# Mutating a minibinder against a CHC2-type zinc finger protein

The target is a zinc finger CHC2-type domain-containing protein from Burkholderiales.

Target sequence: MGFERSHLPDPLAYFESQGLIPTGRGKWRTAACTFHGGSDSMRINLDTGGYVCMAGCGASGGDVLAYHMDAHGLEFVEAAKDLGAWVEDGKPNPQHKPTPISARAALQVLTEESNLVAITAAGLADGKALTKDDRLRLLVAANRIARVSEVFA

Starting binder sequence: DEEEKKQLEKDLEKFFRSAVTDLKEAKNSKIGSEKGKKALILSLAASFLRNLKSQKKVFKNQDDFSKEWIDRLFDKYLKKFEKELEKILA

Co-folded model of the target and the binder:
Amino acid sequence: MGFERSHLPDPLAYFESQGLIPTGRGKWRTAACTFHGGSDSMRINLDTGGYVCMAGCGASGGDVLAYHMDAHGLEFVEAAKDLGAWVEDGKPNPQHKPTPISARAALQVLTEESNLVAITAAGLADGKALTKDDRLRLLVAANRIARVSEVFA
Amino acid sequence: DEEEKKQLEKDLEKFFRSAVTDLKEAKNSKIGSEKGKKALILSLAASFLRNLKSQKKVFKNQDDFSKEWIDRLFDKYLKKFEKELEKILA
């Protein structure tokens, strides 16, 4: 036996446990994006656990398992065990350490975010003020780099 | 429902405008080689397209909206972005 989707936690309870405060009405709720720090850019589906950051930081997934993997740097089996959805002989294993992302994925993140930082720095060197959008995108870059760095530290 | 559709349209318009702004700033930078600027522009475009595809997949798989409506909405922004990218690279 292995992954049991029916054992995944309720999306509302799960997202609240992760520090999100869903607002609004209906199935699609609004929350702060925990990935890049946006105040109201995350959309979450309370029926399925689907999530997506509409500010384009790259955070998206189809259920709470995907969120747990993405938010904590966990591989599939580790995240499923953390959420109580990996059924073995006996009880689910409630805890696993984060699994590193691949070096290839990490280098892609660093390359893309470094290029953005370089062009923004060039504008600052010319005396250009940062726009609100520039600052948001830099926060995304910093958070992505920080998460990769923590995994490989 | 109708409010959720309006919110998605607003979100996509904001995302699109932000992405186009990023392309223009990369093109207009006074620092970096022209080859480096082109590489950055293409990287930013790839990021937008990757995010748009991921967002589309999430909304299409959740059954809260018509799949046809989602396709039309996201294809609209794909085409709008491709036109802006062509102008930037011209």

All structures here are computed, and every effect on binding is a prediction drawn from them rather than a measurement.

## The start of binder helix 1

The first step applies Glu3→Gln + Glu4→Asn to the starting binder, our incumbent. Glu3 grazes the target's Arg25, while Glu4 hydrogen-bonds to the backbone of target Lys27 and Trp28 and rests against that tryptophan. With these mutations in place, the binder is predicted to bind worse, so the incumbent stays. Gln3 makes no steady contact, and Asn4 keeps only the packing. Removing negative charge beside the target's basic Arg25 and Lys27 may be the cost.

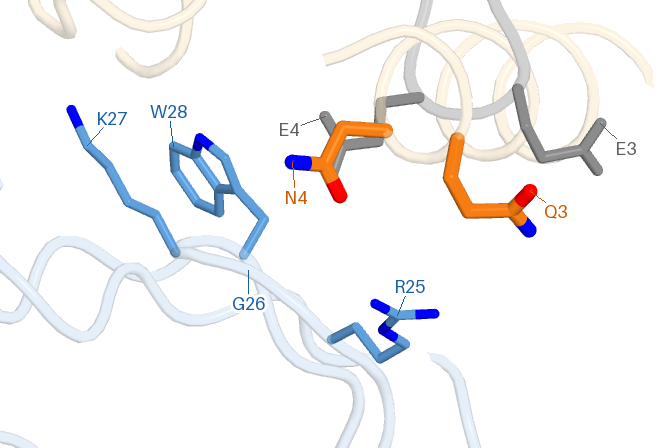
Glu3→Gln + Glu4→Asn near target Arg25, Lys27 and Trp28, with old side chains gray, new ones orange and target residues blue. Throughout, dashed lines are the polar contacts of just the one model drawn; the text goes by what most predictions agree on, which may be fewer bonds.

Next the binder is changed by Glu4→Leu + Asp64→Ala. Asp64, in the loop after helix 2, lies against target Lys27 and Trp28, forming a salt bridge with the lysine and hydrogen bonds to Trp28 and Asn45. What follows in the model is a large impairment of binding, and the incumbent stands. The variant has no reliable placement on the target. Neither new side chain can hydrogen-bond, so the pair may strip too much polar anchoring from around Trp28.

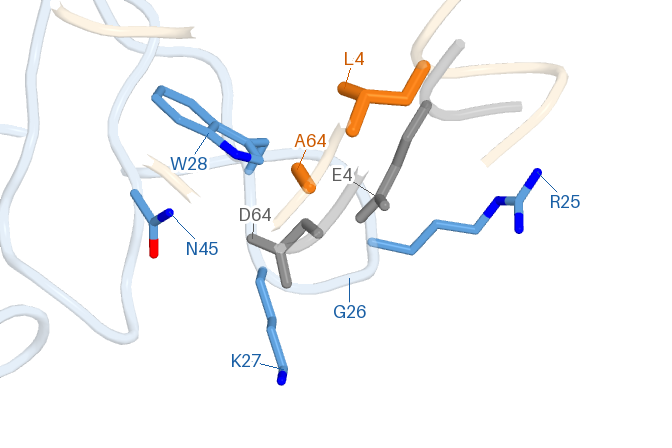
Glu4→Leu + Asp64→Ala beside target Lys27, Trp28 and Asn45.

Glu4→Arg + Arg50→His reverses the charge facing the target's Lys27–Trp28 backbone and replaces a helix 2 arginine that has no steady partner. The pair is predicted to be highly detrimental to binding and is dropped. Again the model cannot settle on a complex. Repulsion between Arg4 and the target's Arg25 and Lys27 is plausible, though His50 may contribute.

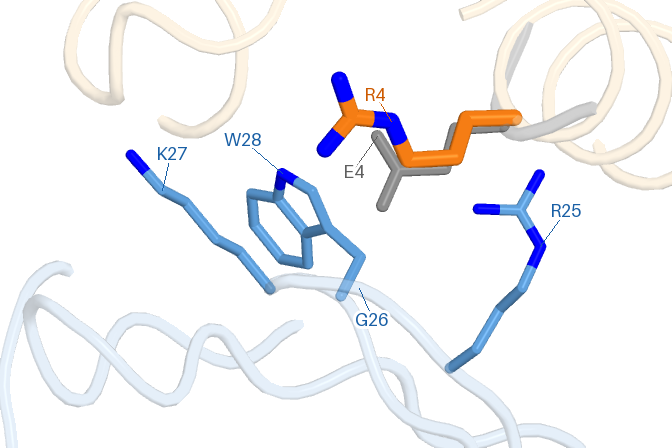
Glu4→Arg, overlaid on the incumbent's pose, near target Arg25, Lys27 and Trp28.

## Around the target's Val52 and Met54

In Gln7→Leu + Gln55→Met, the helix 1 glutamine only brushes target Arg43. Gln55, on helix 2, lies against target Val52 and Met54 and hydrogen-bonds to the Cys53 backbone. Given these mutations, the binder will likely bind no differently, and the incumbent remains. Leu7 now leans on Arg43, while Met55 keeps the packing without the hydrogen bond. Added nonpolar contact may roughly offset the lost polar one.

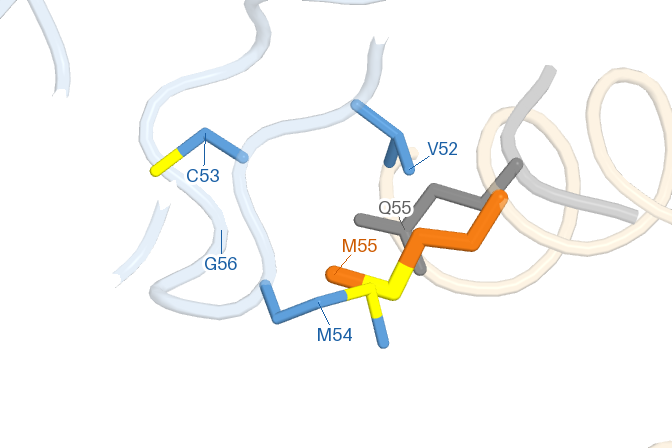
Gln55→Met against target Val52, Cys53 and Met54.

The next step is Phe15→Tyr + Leu40→Phe. Phe15 extends from helix 1 onto target Ala55 and Gly56, and Leu40 on helix 2 just reaches target Ile119. This variant is expected to bind about as well as the incumbent and is not adopted. Tyr15 covers the same residues, Phe40 finds no lasting partner, and binder Asn51 loses its hydrogen bond to the target's Gly58 backbone. Alanine and glycine leave a shallow surface that either flat ring can probably cover.

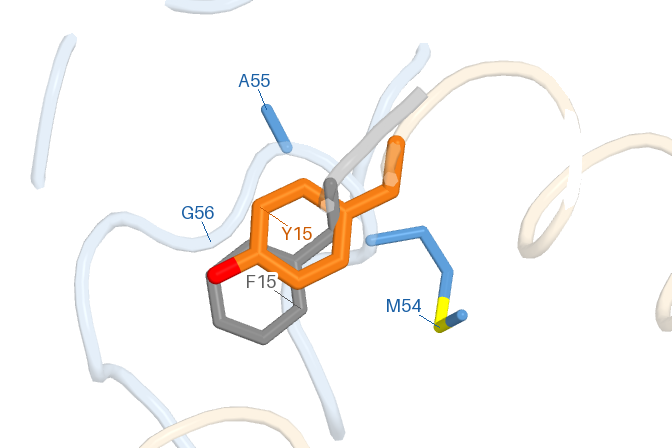
Phe15→Tyr over target Met54, Ala55 and Gly56.

Now the binder receives Val58→Ala + Gln62→Met. Val58, late in helix 2, sits on target Val52 and Gly61. Gln62, in the following loop, touches target Trp28 and Thr48 and hydrogen-bonds to Asn45 and Thr48. The predicted result is a severe loss of binding, so the incumbent holds. No dependable bound structure emerges. Alanine offers less packing and methionine is a poor hydrogen-bond partner, so either could be responsible.

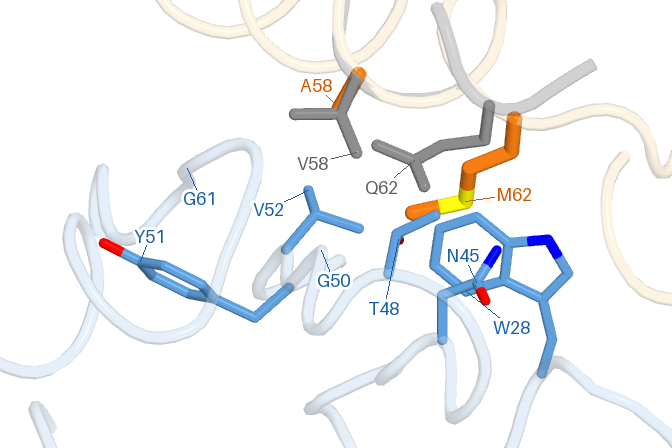
Val58→Ala + Gln62→Met, overlaid on the incumbent's pose, near target Trp28, Asn45, Thr48, Val52 and Gly61.

Glu25→Asp + Phe59→Tyr alters a helix 1 residue that skims target Thr131 and a helix 2 ring nestled among target Trp28, Val52 and Met54. The pair is predicted to be neutral for binding and is set aside. Asp25 has no steady contact, and Tyr59 retains Trp28 and Val52 but not Met54. Keeping an aromatic ring against Trp28 may be what matters most here.

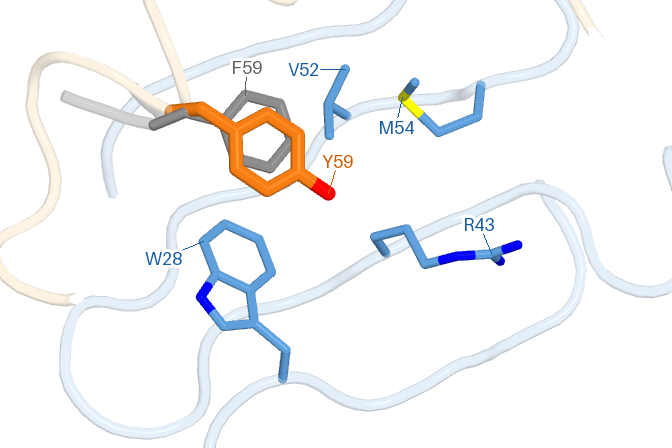
Phe59→Tyr among target Trp28, Arg43, Val52 and Met54.

## The binder's loops and their neighbors

Gln55→Met + Asp64→Ser revisits the glutamine bonded to the target's Cys53 backbone and the aspartate paired with target Lys27. With both mutations, the binder is expected to bind better, and this variant becomes the incumbent. Met55 packs against Val52 and Met54. Ser64 still touches Lys27 and Trp28 and hydrogen-bonds to the tryptophan, but the salt bridge and the bonds to Cys53 and Asn45 disappear, as does binder Asn51's bond to Gly58.

These losses do not explain the gain. One possibility is that serine costs less to remove from water than aspartate. Met55's earlier neutral showing also points toward Ser64, though neither mutation is tested alone.

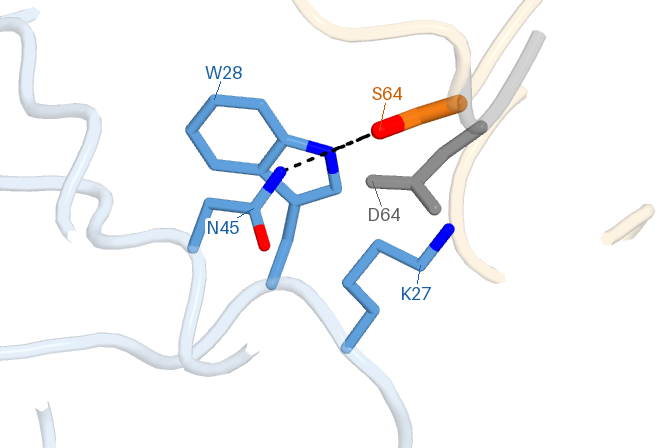
Asp64→Ser beside target Lys27, Trp28 and Asn45.

The new incumbent is changed by Ser54→Ala + Gln62→Asp. Ser54 on helix 2 lightly touches target Ser60. Gln62 contacts target Trp28 and hydrogen-bonds to Asn45, Thr48 and the Gly62 backbone. The modeled effect is enhanced binding, and both mutations are carried forward. Asp62 keeps the Asn45 bond and forms a salt bridge with Lys27, while Ala54 stays marginal. Binder Asn51 regains target Gly58, and binder Val58 reaches Trp28. Giving Lys27 an acidic partner again may help, as may alanine's preference for helices.

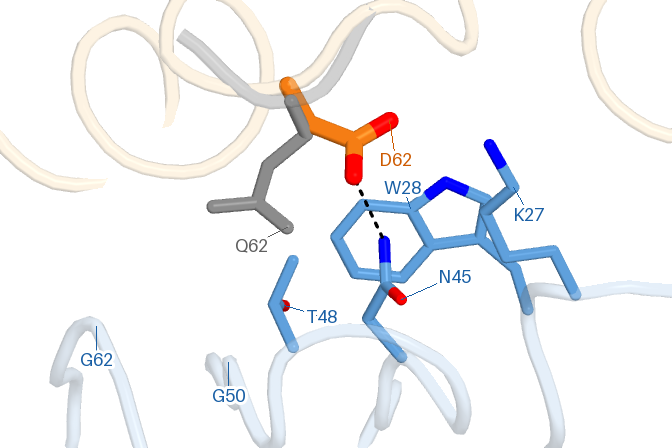
Gln62→Asp near target Lys27, Trp28, Asn45 and Thr48.

Ile31→Gly + Glu86→Ala follows. Ile31, in the loop after helix 1, grazes target Ala125 and Asp126, while Glu86 on helix 3 has no steady target contact. The pair is predicted to be beneficial and gives the next incumbent. Neither new residue holds the target, but contacts shift elsewhere. Binder Asp22 forms a salt bridge with target Lys132, and binder Ser47 and Arg50 engage Asp133 through a hydrogen bond and a salt bridge. Binder Leu40 leaves Ile119. A smaller, more flexible loop residue may let the binder settle against this target helix, although Ala86's share is unknown.

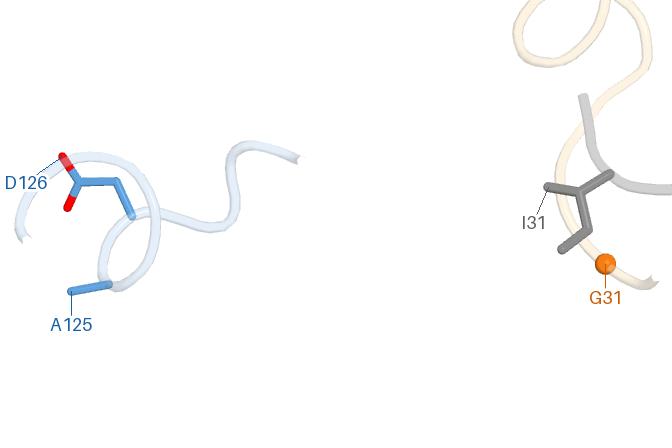
Ile31→Gly near target Ala125 and Asp126.

## The faces over target Trp28 and Ala55

Glu4→Asp + Phe59→Tyr shortens the acid bonded to the target's Lys27–Trp28 backbone and adds a hydroxyl to a ring now touching target Trp28, Arg43, Val52 and Met54. So mutated, the binder will likely bind much as before, and the incumbent is kept. Both new residues pack only against Trp28. Losing the backbone hydrogen bonds at no apparent cost suggests that charge matters more than reach at position 4.

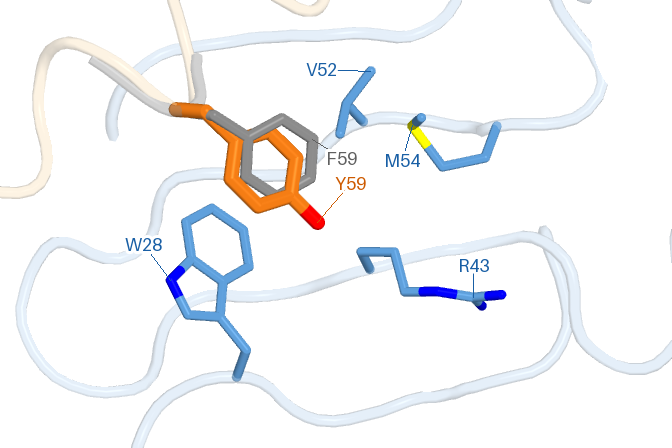
Phe59→Tyr with target Trp28, Arg43, Val52 and Met54.

Glu4→Tyr + Phe65→Leu changes two residues resting on target Trp28, one from helix 1 and one from the loop after helix 2. The variant is expected to bind far worse and is discarded. Tyr4 keeps the packing but not the backbone bonds, and Leu65 hardly reaches the ring. Binder Asp62 shifts from target Asn45 and Thr48 to Trp28, and binder Asn61 loses its bond to the target's Gly62 backbone. The missing charge and the thinner cover over Trp28 could both contribute.

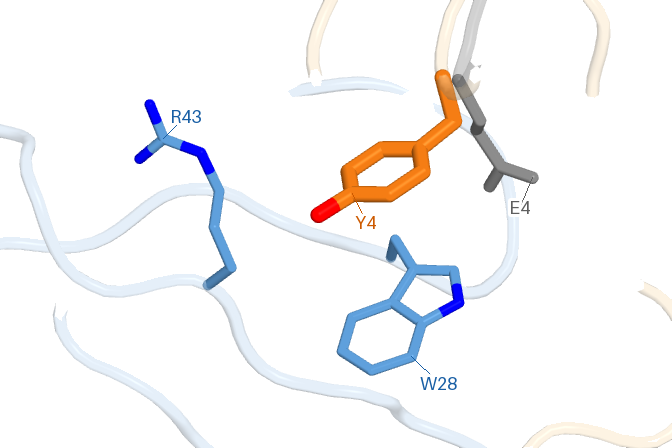
Glu4→Tyr near target Trp28 and Arg43, with the incumbent overlaid on the variant's pose.

The binder is next changed by Phe15→Asn + Val58→Asn. Phe15 covers target Ala55 and Gly56, and Val58 touches target Trp28 and Val52. A large impairment is predicted, leaving the incumbent in place. Asn15 hydrogen-bonds to the target's Met54 backbone, while Asn58 stays on Trp28 and bonds to Ser60 and the backbone of Tyr51 and Gly61. However, binder Glu4's packing, Asn61's backbone bond and Asp62's salt bridge are lost. New hydrogen bonds must compete with water and probably cannot repay the lost nonpolar packing.

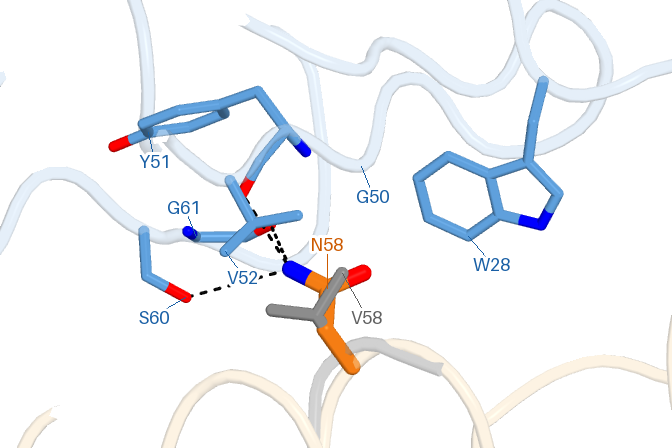
Val58→Asn among target Trp28, Tyr51, Val52, Ser60 and Gly61.

Phe15→Met + Met55→Ile replaces the ring over target Ala55 and Gly56 and the chain lying on target Val52 and Met54. Although both positions stay nonpolar, the pair is predicted to be strongly detrimental and is not kept. Ile55 preserves its position's contacts, but Met15 only skims Met54. Binder Phe59 leaves Met54, Glu4 and Asn61 also lose contacts, and Asp62 moves onto Trp28. A flexible chain may substitute poorly for a flat ring, and branched isoleucine may disturb its neighbors.

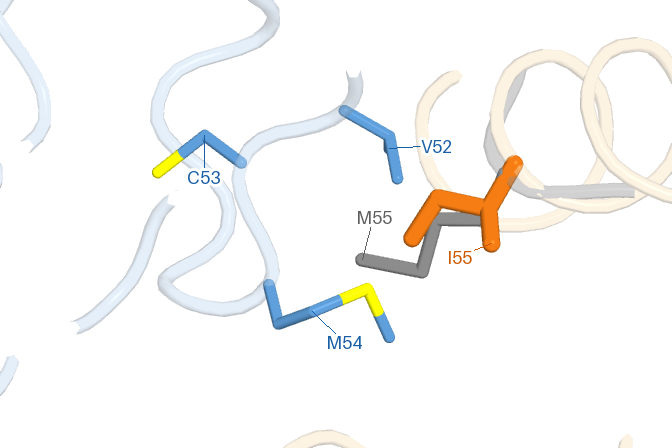
Met55→Ile against target Val52, Cys53 and Met54, with the incumbent overlaid on the variant's pose.

Phe15→Leu + Ser47→Pro changes the same ring along with the helix 2 serine bonded to target Asp133. Given this pair, the binder will likely bind far worse, so the incumbent continues. Leu15 makes only glancing contact with target Met54 through Gly56, and Pro47 has no steady partner. Binder Val58 gains target Gly61, but the salt bridges of Arg50 and Asp62 vanish, along with Asn51's packing on Gly56. Proline may distort helix 2, compounding leucine's looser fit.

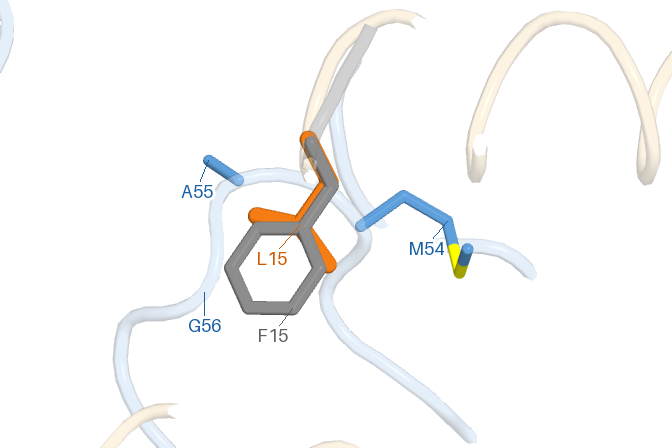
Phe15→Leu over target Met54, Ala55 and Gly56, with the incumbent overlaid on the variant's pose.

Glu4→Asp + Phe15→His again shortens the acid at the target's Lys27–Trp28 backbone, this time with a smaller, more polar ring over target Ala55 and Gly56. The variant is expected to bind much worse and does not replace the incumbent. Asp4 retains only its Trp28 packing, and His15 scarcely meets its patch. Binder Asp62 trades target Thr48 for Trp28, Ser64 loses its packing there, and Asn61 loses its backbone bond. Since Asp4 was tolerated alongside Tyr59, histidine is the likelier cause.

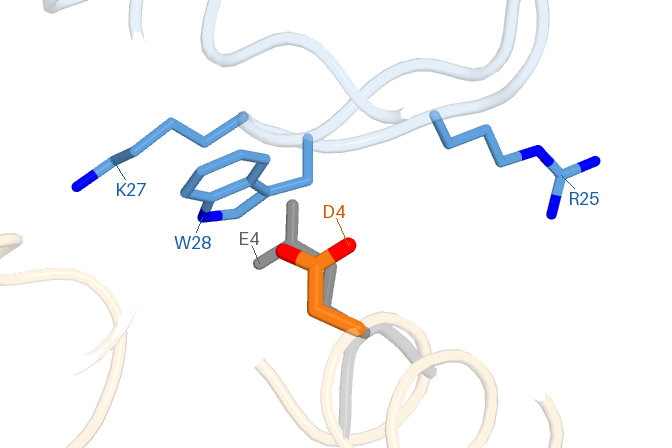
Glu4→Asp near target Arg25, Lys27 and Trp28, with the incumbent overlaid on the variant's pose.

## The interface as a whole

The best design carries Ile31→Gly + Ser54→Ala + Gln55→Met + Gln62→Asp + Asp64→Ser + Glu86→Ala. Its interface is confidently modeled, and it is predicted to bind far better than the starting binder.

Final binder sequence: DEEEKKQLEKDLEKFFRSAVTDLKEAKNSKGGSEKGKKALILSLAASFLRNLKAMKKVFKNDDSFSKEWIDRLFDKYLKKFEKELAKILA

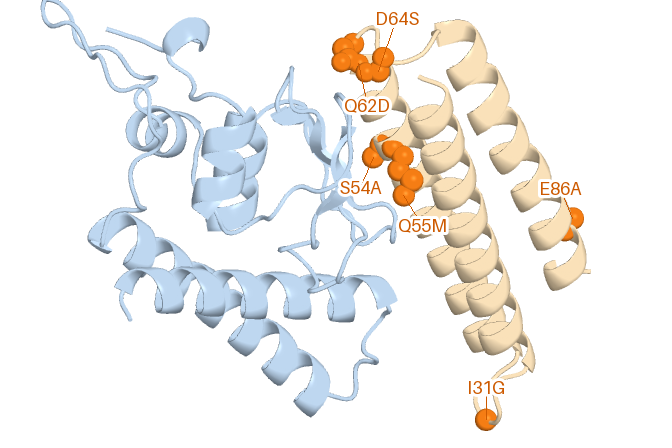
The final complex, with the target pale blue, the binder pale orange and side chains that differ from the start shown as orange spheres.

Because mutations come in pairs, preferences at single positions remain inferences. The predictions favor a nonpolar center over the target's Trp28, Val52 and Met54, supplied by binder Leu12, Met55, Val58, Phe59 and Phe65. They also favor a large aromatic ring at binder position 15 over target Ala55 and Gly56. Tyrosine appears tolerated at 15 and 59, with no predicted gain.

Around this center, the models favor complementary polar groups. These are an acid at binder position 4, Asp62 facing target Lys27 and Asn45, and a small polar Ser64 by Trp28. Binder Asp11 pairs with target Arg43, and Asn51 and Asn61 bond to the target's backbone. At the target's Lys132 and Asp133, binder Asp22, Ser47 and Arg50 add a further foothold, which appears with Gly31 and Ala86 in place.

The predictions argue against removing or reversing the charge at position 4, putting smaller or nonaromatic residues at 15, and placing proline in helix 2. They likewise disfavor shrinking Val58 or Phe65, or trading central nonpolar packing for extra hydrogen bonds.